Researcher: The target is a DUF1844 domain-containing protein from Alphaproteobacteria.

Target sequence: MSPDSSNEPVDVRLTADEALVLFDLLSRWTEGADVARPTPEMFETSAEPIALVGLLSQLQKQLVAPFERDFAEQVDRARARLMASYGEDFQLGA

Starting nanobody: QVKLEESGGGSVQAGGSLRLSCAASGHKFRNSAVGWFRQVPGKEREGVARIFTFTGTTWYADSVRDRFTISQDNAKNTVYLQMNSLKLEDTAIYYCTLARLSGGGFDPDRAVWGQGTQVTVSS

Backbone model:
């Protein structure tokens, strides 16, 4: 980063359901080699997965739910609520 | 096959410090959520501190914020809990836990737990 560039933080607001689902998704993508994840060809540069790890770190700092006994069920309910609101067949770019 | 060994517990006067250690065998802390829970007899376990070993991100319960510090030493496959400014209410059995990141956090049914180490704070 150059001394002349501003790297001011940007606040982003997510619903609790969106945060839980993103935390679970990004956590899976950072697991070991045997986990399905985007191939490098799906990104323009490595800057994109770097930004995703930054988002994961912020979710890890802010979420309490991952430390609760029923976290997996909370994620399942969050998924169900999002799909009920937007449809089970929702796709990016469709 | 994963085994966690806690150490560093004991008795200390209020205001004192202790450092707990959690060493893992059979698993490396590369992409894991490692944390500490504590339990006062007759009460439910409560989360104290956690570290996500891949990102280095930490989390602390409000009751211990600014007094406890969690850290990792990957070369020794060990996580530490530095406990400063100890209070009477910190008296508990402290458990180290290890959970995989996918499927979320410290679910007791999916996490590995240590046997616990006693911390006793006296006036």
């Amino acid at each position: 980063m150059s001394p002349d560039s501003s790297n001011e933080p940007v606040d982003v607001r997510l619903t609790a359901d969106e945060a839980l689902v993103l935390f679970d998704l990004l956590s899976r993508w950072t697991e070991g080699a045997d986990v399905a994840r985007p191939t490098p060809e799906m990104f323009e540069t490595s800057a994109e997965p770097i930004a995703l790890v930054g988002l994961l770190s912020q979710l890890q700092k802010q979420l309490v739910a991952p430390f609760e006994r029923d976290f997996a069920e909370q994620v399942d309910r969050a998924r169900a609520r999002l799909m009920a609101s937007y449809g089970e067949d929702f796709q990016l770019g469709a | 096959q994963v085994k966690l060994e806690e150490s560093g517990g004991g008795s200390v006067q209020a205001g004192g410090s202790l450092r707990l250690s959690c060493a893992a065998s059979g698993h490396k802390f590369r992409n894991s959520a490692v944390g500490w829970f504590r339990q006062v007899p007759g009460k439910e376990r409560e989360g104290v501190a956690r570290i996500f070993t891949f990102t280095g991100t930490t989390w602390y319960a409000d009751s211990v914020r600014d007094r406890f510090t969690i850290s990792q030493d990957n070369a020794k496959n060990t996580v530490y809990l530095q406990m400063n400014s100890l209070k009477l209410e910190d008296t508990a059995i402290y458990y180290c836990t290890l959970a995989r990141l996918s499927g979320g956090g410290f679910d007791p049914d999916r996490a590995v737990w240590g046997q616990g180490t006693q911390v006793t704070v006296s006036s």

Modeller: Every structure and outcome here is a computed prediction, with no binding measurements behind it.

Researcher: The first trial changes binder Ser102 to Tyr, numbering sequentially along each chain. This CDR3 serine rests against target Glu31 and hydrogen-bonds to it. Would predicted binding suffer?

Modeller: No, it would hold steady. Tyrosine gives up the bond and only grazes target Asp24 and Arg28, so that bond seems dispensable in this setting. The starting design remains the parent, the best so far, on which the next trial builds.

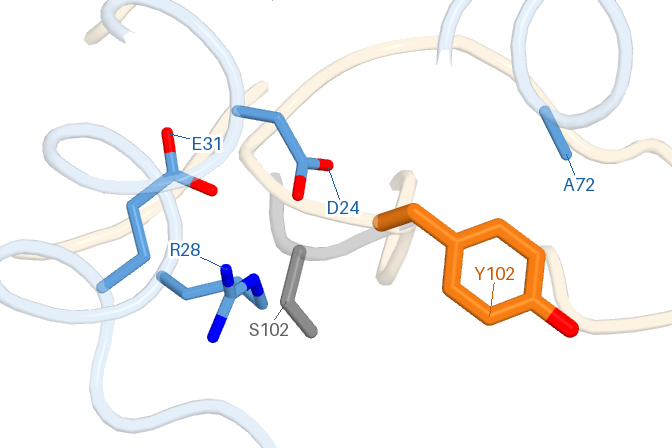
Binder Ser102 to Tyr, with the old side chain gray, the new one orange, and target Asp24, Arg28, Glu31 and Ala72 blue. Here and below, any dashes link polar atoms that lie close in one sampled model; the discussion ignores those that don't recur across predictions.

Researcher: In CDR2, take Phe52 to Gly with Thr57 to Asp. Phe52 lies against target Gln60 and Phe67, while Thr57 hydrogen-bonds to target Ser57 and Gln60 and touches Lys61. Does this variant bind less well than the parent?

Modeller: Yes, it is predicted to, and no reliable pose emerges. Removing the ring could leave a cavity, and aspartate could be costly to bury, but this trial cannot separate the two.

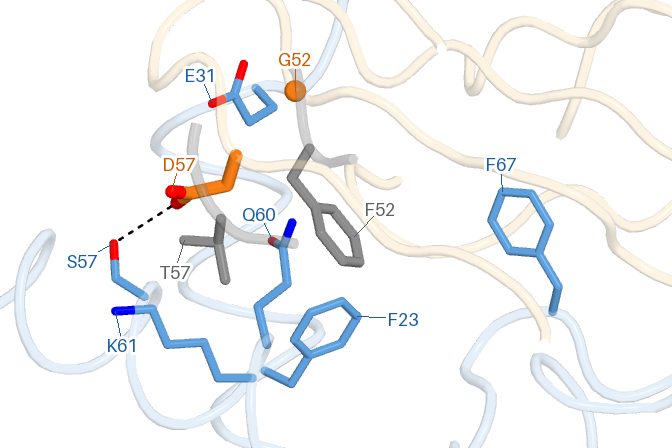
Binder Phe52 to Gly and Thr57 to Asp, with target Ser57, Gln60, Lys61 and Phe67.

Researcher: Binder Thr58 only brushes target Lys61. Is Thr58 to Ala enhancing, neutral or detrimental for computed affinity?

Modeller: Neutral, so the parent stays. Alanine makes the same faint contact, which suggests that the threonine's hydroxyl and methyl add little to the interface.

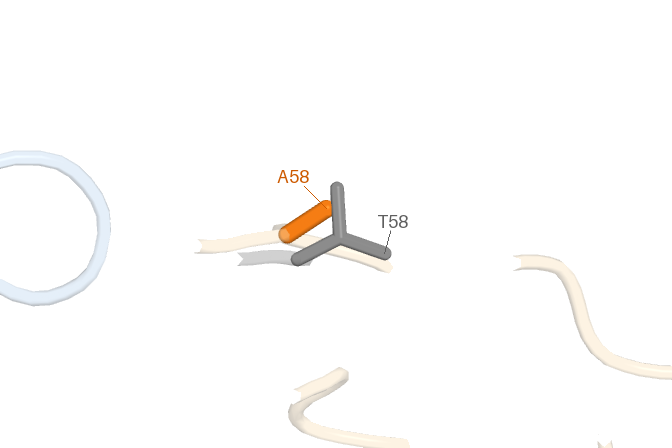
Binder Thr58 to Ala, with no target residue near enough to draw.

Researcher: Now Asn31 to His with Thr57 to Tyr. In CDR1, Asn31 hydrogen-bonds to the backbone of target Thr30 and touches Glu31, while Thr57 bonds to target Ser57 and Gln60. Good idea or bad idea for binding?

Modeller: Bad idea; predicted binding drops. The binder's placement becomes uncertain, leaving no new contacts to interpret. Tyrosine may be too bulky for the threonine's site against the target helix, though histidine could also contribute.

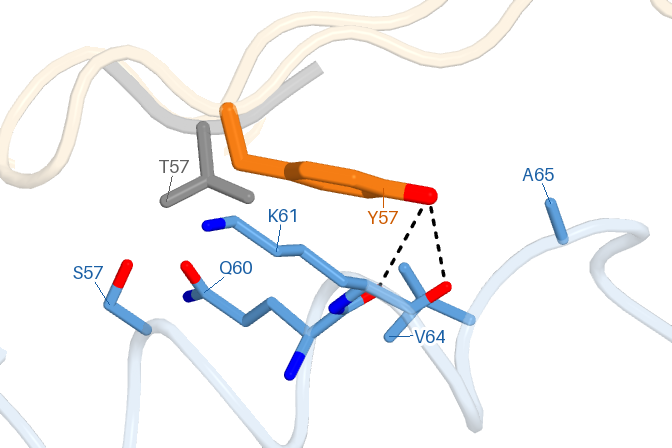
Binder Thr57 to Tyr, with target Ser57, Gln60, Lys61, Val64 and Ala65.

Researcher: Consider Asn31 to Asp, at that site by target Thr30 and Glu31, with Gly103 to Ser. The glycine's backbone hydrogen-bonds to target Asp24. Would one anticipate weaker binding?

Modeller: No, comparable binding is anticipated, and neither mutation is kept. Both hydrogen bonds go: Asp31 just grazes target Glu31, and Ser103 skims target Arg28 and Val35. Binder Phe54 gains contact with target Glu31, which may offset the losses.

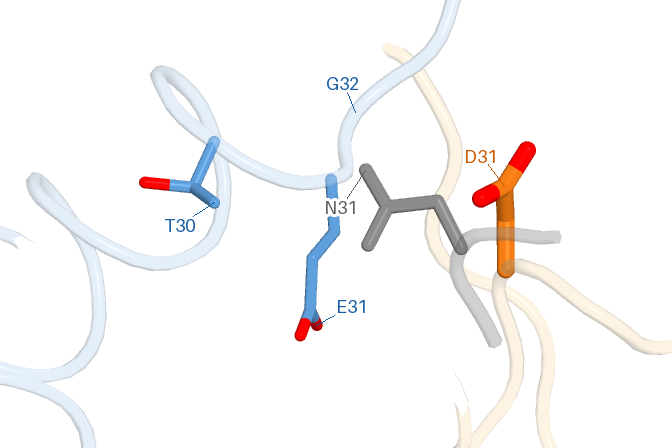
Binder Asn31 to Asp, with target Thr30, Glu31 and Gly32.

Researcher: Pair Asn31 to Asp instead with Pro108 to Leu. That CDR3 proline leans on target Arg69. Would binding suffer?

Modeller: No, it is expected to hold steady, leaving the parent unchanged. Asp31 lies against target Glu31 without bonding to Thr30, and Leu108 meets target Phe67. The neighboring acids appear tolerated, and leucine may simply trade one contact on the target loop for another.

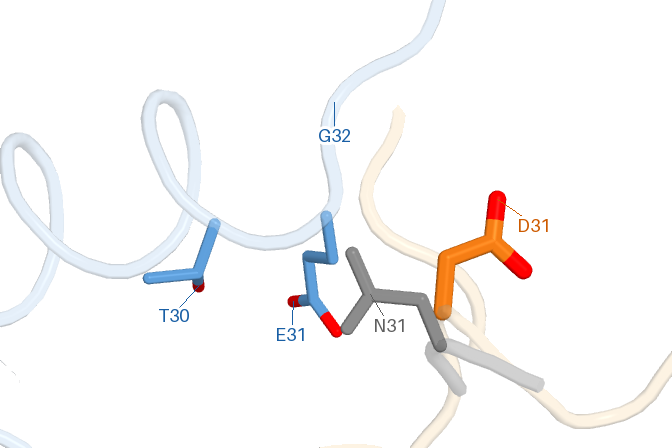
Binder Asn31 to Asp beside target Thr30, Glu31 and Gly32.

Researcher: Next come Phe52 to Leu and Thr57 to Ser, where the old residues together cover target Ser57, Gln60, Lys61 and Phe67. Does this variant bind less well?

Modeller: No, about as well in the prediction, so it is not adopted. Leu52 still reaches target Gln60 and Phe67, and the new serine bonds to the backbone of Gln60. The pose shifts: binder Asn31 bonds to target Gln60, binder Arg50 bonds to the backbone of target Phe67, and binder Phe54 leaves target Thr30 for Gln60. Smaller residues of similar chemistry seem to be accommodated by this rearrangement.

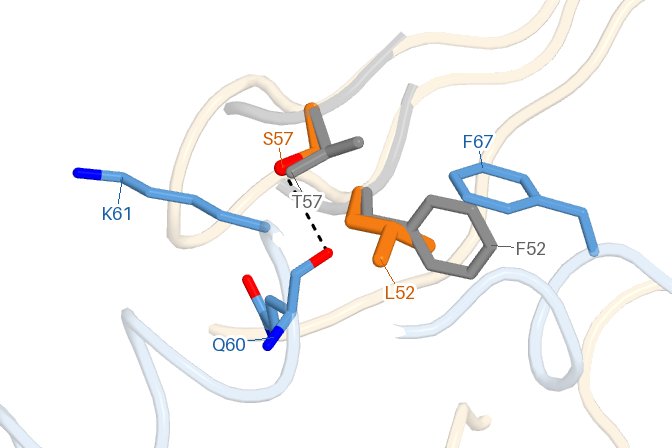
Binder Phe52 to Leu and Thr57 to Ser, with the old binder laid onto the new pose beside target Gln60, Lys61 and Phe67.

Researcher: Binder Phe54 sits against target Thr30 and Val53, while Leu101 in CDR3 hardly reaches target Ser27 and Glu31. How would you classify Phe54 to Leu with Leu101 to Pro?

Modeller: Enhancing for predicted affinity, and this becomes the parent. Leu54 nestles against target Val53, Leu56 and Gln60, and Pro101 against target Phe23 and Glu31. Binder Asn31, Thr55 and Arg100 also gain packing against target Thr30, Ser57 and Glu31, respectively. Leucine may fit the helix's nonpolar patch better, and proline may steady CDR3, but neither can be credited alone.

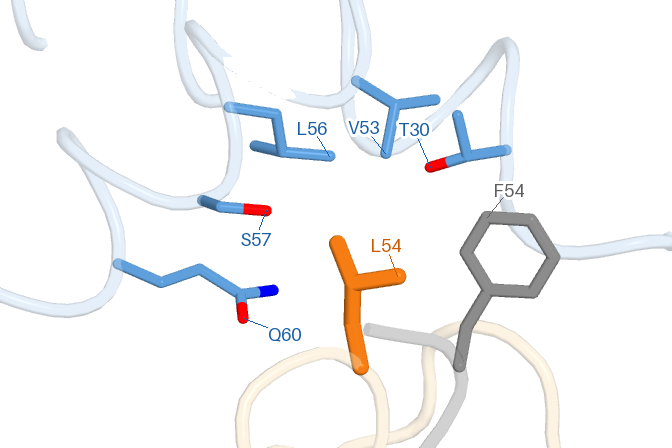
Binder Phe54 to Leu, with target Thr30, Val53, Leu56, Ser57 and Gln60.

Researcher: In CDR2, Thr55 contacts target Ser57, Gln60 and Lys61, with a hydrogen bond to Gln60. Thr55 to Ser: good idea or bad idea?

Modeller: Good idea; modelled affinity rises, and the mutation joins the parent. Serine keeps those contacts and adds a hydrogen bond from its backbone to target Gln60. Shedding the methyl probably lets the loop settle against the helix while preserving the hydroxyl.

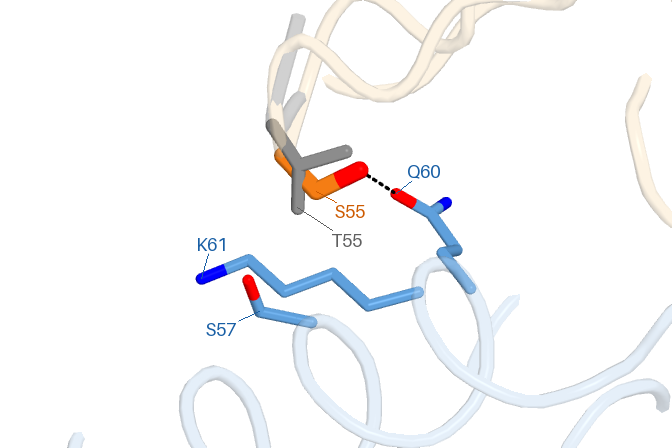
Binder Thr55 to Ser, with target Ser57, Gln60 and Lys61.

Researcher: Take Ser102 to Thr with Phe106 to Ile. Ser102 now touches target Arg28 and bonds to Glu31 through both backbone and side chain, while Phe106 rests on target Phe67. Would one anticipate weaker binding?

Modeller: Yes, weaker binding is anticipated. Thr102 loses both bonds and only brushes target Arg28, and binder Pro101 leaves target Phe23. Ile106 keeps contact with target Phe67 and adds a backbone-to-backbone bond with Pro66. Both new side chains branch near the backbone, so either might distort CDR3.

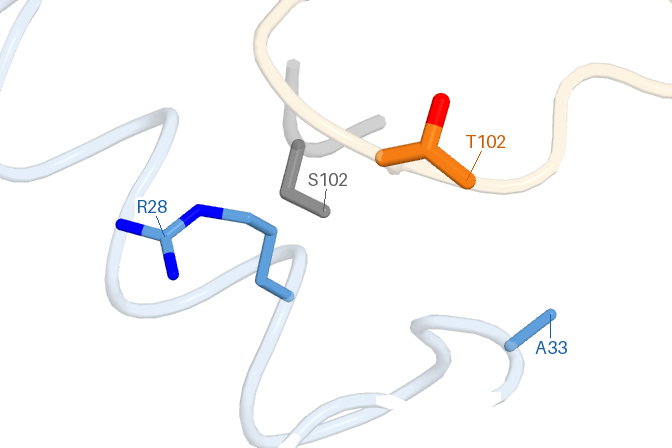
Binder Ser102 to Thr, with the old binder laid onto the new pose beside target Arg28 and Ala33.

Researcher: Phe29 in CDR1 has no lasting contact with the target. With Phe29 to Tyr, would binding suffer?

Modeller: No, computed binding would hold steady, and the parent stays. Tyrosine makes no consistent contact either, so its hydroxyl apparently finds no partner on the target.

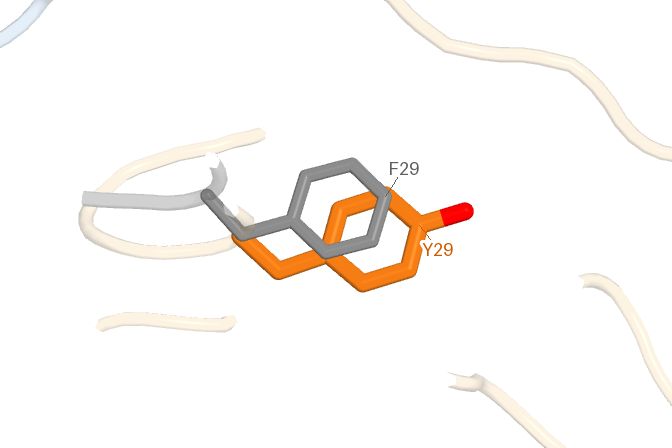
Binder Phe29 to Tyr, with no target residue close enough to show.

Researcher: Now Thr57 to Asp alone. In this parent, the threonine lies against target Gln60 and Lys61. Does the variant bind less well?

Modeller: Yes, far less well, according to the prediction. Aspartate touches the same residues, but binder Ser102 loses both bonds to target Glu31, while binder Pro101 gains contact with target Ser27. The local contacts don't explain so large a drop. Possibly the nearby lysine cannot repay the cost of stripping water from a carboxylate.

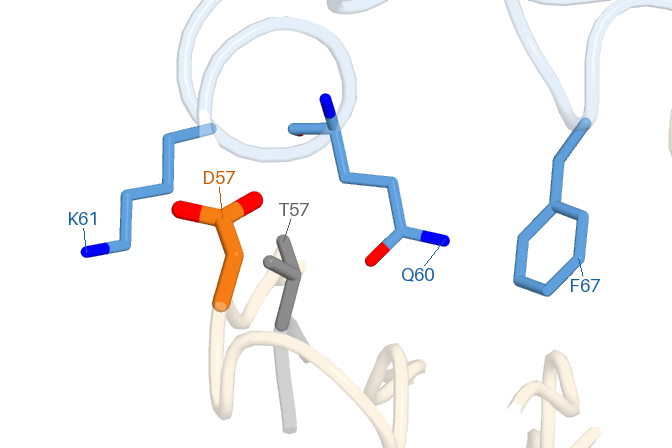
Binder Thr57 to Asp, with target Gln60, Lys61 and Phe67.

Researcher: Classify Phe52 to Lys with Thr57 to Glu. Phe52 currently sits among target Phe23, Gln60, Pro66 and Phe67, with Thr57 beside target Gln60 and Lys61.

Modeller: Strongly detrimental to predicted affinity, with no dependable pose. Lysine brings charge to a largely nonpolar site, and glutamate puts an acid where aspartate fares poorly. Either or both could be responsible.

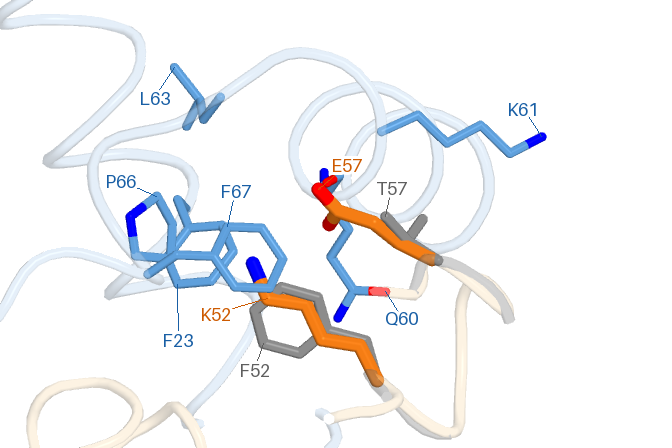
Binder Phe52 to Lys and Thr57 to Glu, laid onto the earlier design's pose beside target Phe23, Gln60, Lys61, Pro66 and Phe67.

Researcher: Binder Arg50 touches target Phe67 and bonds to its backbone, while binder Pro101 meets target Phe23 and Glu31. Arg50 to Glu with Pro101 to Tyr: good idea or bad idea?

Modeller: Bad idea; modelled binding drops, and the pose moves. Glu50 still touches target Phe67 but loses the bond, plausibly because it cannot donate one as arginine does. Tyr101 keeps the proline's partners and adds target Ser27, yet binder Arg100 loses its packing against target Glu31, and Ser102 its bonds there. New contacts from binder Leu54 to target Ser57 and binder Gly105 to target Asp24 apparently don't compensate.

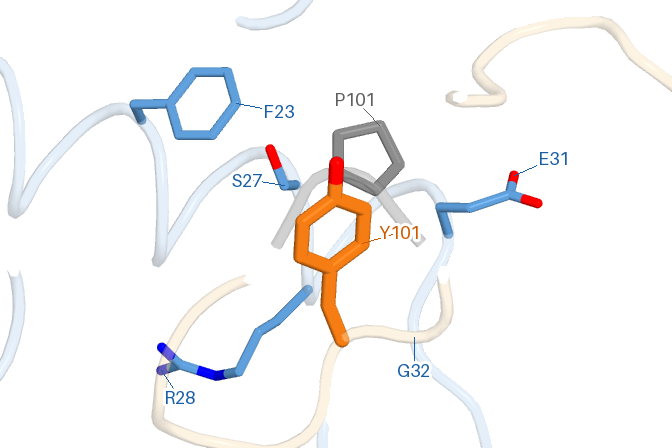
Binder Pro101 to Tyr, with the old binder laid onto the new pose beside target Phe23, Ser27, Arg28 and Glu31.

Researcher: Consider Leu54 to Phe with Arg100 to Val. Leu54 covers target Val53, Leu56 and Gln60, and Arg100 lies against target Glu31. Would one anticipate weaker binding?

Modeller: Yes, much weaker binding is anticipated, and no trustworthy pose remains. Valine removes a positive charge beside the target's glutamate, and the restored ring may fit this parent poorly. Their separate shares are unknown.

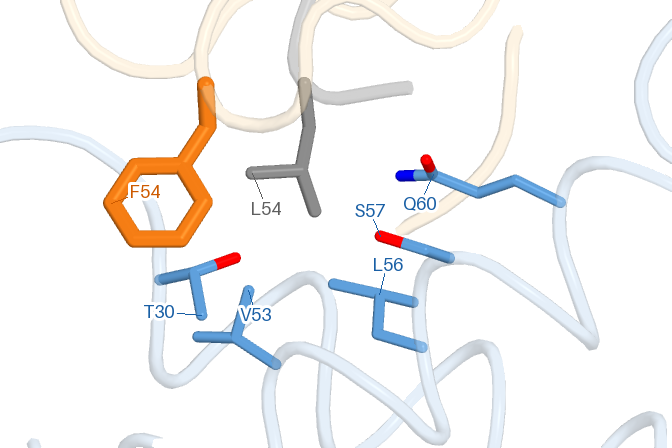
Binder Leu54 to Phe, with target Thr30, Val53, Leu56, Ser57 and Gln60.

Researcher: Binder Pro101 contacts target Phe23 and Glu31, and binder Ser102 touches target Arg28 and bonds to Glu31. With Pro101 to Thr and Ser102 to Leu, would binding suffer?

Modeller: Yes, predicted binding would suffer. Thr101 scarcely reaches target Glu31, while Leu102 rests on target Ser27 and Glu31, keeping only the backbone bond. Binder Leu54 gains target Ser57, but binder Asn31 and Arg100 lose packing against target Thr30 and Glu31, and binder Gly103 loses its bond to target Asp24. The pair probably loosens the seating of CDR3.

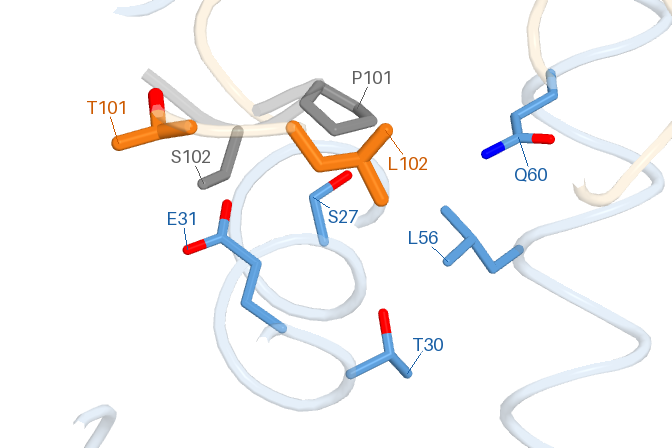
Binder Pro101 to Thr and Ser102 to Leu, with the old binder laid onto the new pose beside target Ser27, Thr30 and Glu31.

Researcher: How would you classify Leu54 to Ile, at the binder position facing target Val53, Leu56 and Gln60?

Modeller: Detrimental to computed affinity. Isoleucine keeps target Val53 and Leu56 but swaps Gln60 for Thr30, and binder Pro101 loses target Phe23. Since the two side chains match in size and are both nonpolar, the position of the branch seems to matter.

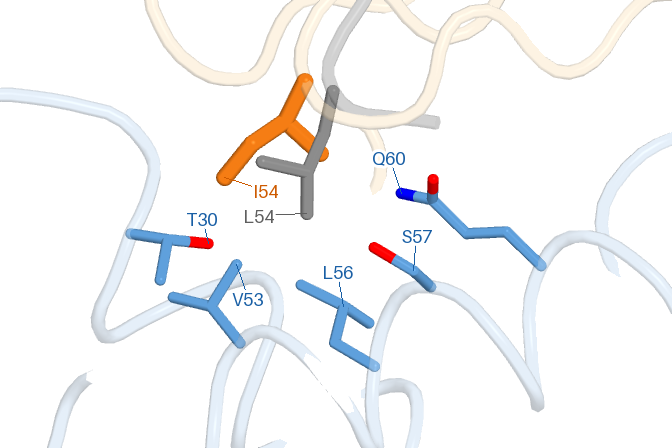
Binder Leu54 to Ile, with target Thr30, Val53, Leu56, Ser57 and Gln60.

Researcher: Arg30 in CDR1 only grazes target Thr30, and binder Phe52 touches target Phe23, Gln60, Pro66 and Phe67. Arg30 to Tyr with Phe52 to Leu: good idea or bad idea?

Modeller: Good idea; predicted affinity rises, and both enter the parent. Tyr30 settles against target Thr30, while Leu52 retains just Gln60 and Phe67. The tyrosine ring may offer a broader packing surface, with leucine sufficient at its own site. Still, neither is tested alone, and the earlier pair containing Leu52 is neutral.

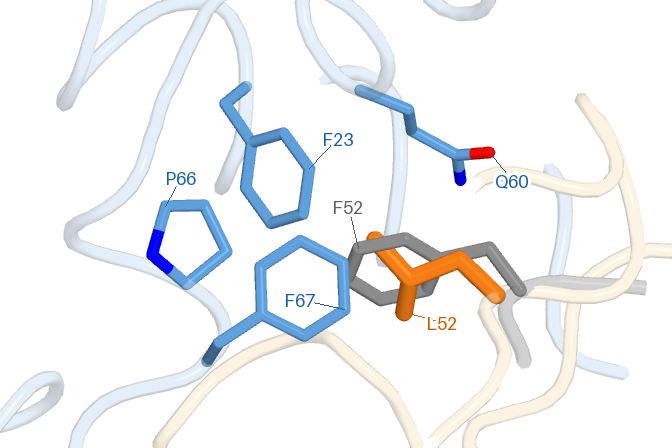
Binder Phe52 to Leu, with target Phe23, Gln60, Pro66 and Phe67.

Researcher: Gly105 in CDR3 makes only glancing contact with target Pro66. Would one anticipate the Gly105 to Ser variant to bind less well?

Modeller: Yes, far weaker binding is anticipated, although serine gains a hydrogen bond to the backbone of target Pro66. The contacts don't account for this. Perhaps the loop needs a backbone shape that glycine adopts more easily.

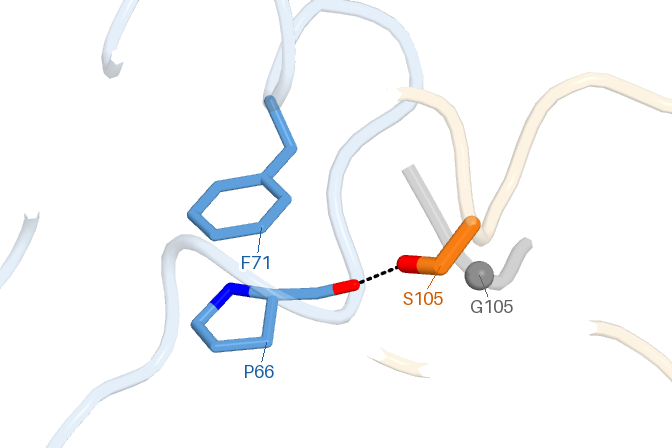
Binder Gly105 to Ser, with target Pro66 and Phe71.

Researcher: Which design comes out best overall?

Modeller: The one carrying Arg30 to Tyr, Phe52 to Leu, Phe54 to Leu, Thr55 to Ser and Leu101 to Pro. It is predicted to bind far better than the start, with a confidently modelled interface.

Its sequence is: QVKLEESGGGSVQAGGSLRLSCAASGHKFYNSAVGWFRQVPGKEREGVARILTLSGTTWYADSVRDRFTISQDNAKNTVYLQMNSLKLEDTAIYYCTLARPSGGGFDPDRAVWGQGTQVTVSS

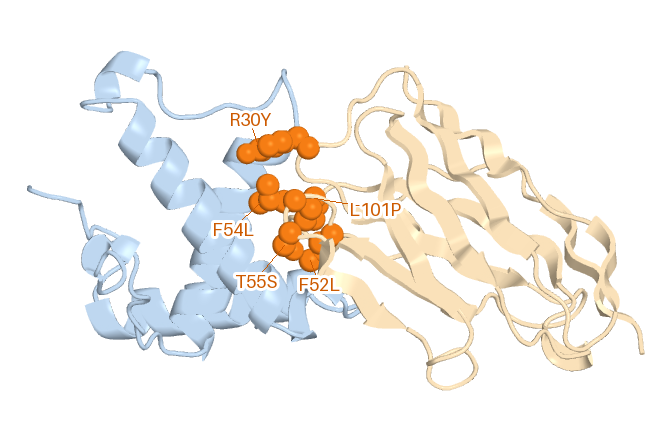
The whole final complex, with the target pale blue, the binder pale orange and the side chains that differ from the start as orange spheres.

Researcher: What does this target want from a binder?

Modeller: Along the target helix from Val53 to Lys61, the predictions favor compact, uncharged CDR2 residues: leucine at 54, serine at 55 and a small hydroxyl-bearing residue at 57. Around target Phe67, they favor nonpolar packing from binder Leu52 or Phe52, Trp59 and Phe106, with Arg50 bonding to the target backbone, though Trp59 is never varied.

On the target helix spanning Phe23 to Glu31, the favored design uses Arg100, Pro101 and Ser102 to hold Glu31. The proline also covers target Phe23, the backbone of binder Gly103 bonds to target Asp24, and binder Tyr30 and Asn31 meet target Thr30.

The predictions argue most directly against aspartate at binder position 57, isoleucine at 54 and serine in place of Gly105. Paired mutations also caution against glycine or lysine at 52, tyrosine or glutamate at 57, and replacing Arg50, Arg100 or Pro101. Overall, they favor side chains that let the loops sit closely, and an extra hydrogen bond alone is no assurance of better predicted binding.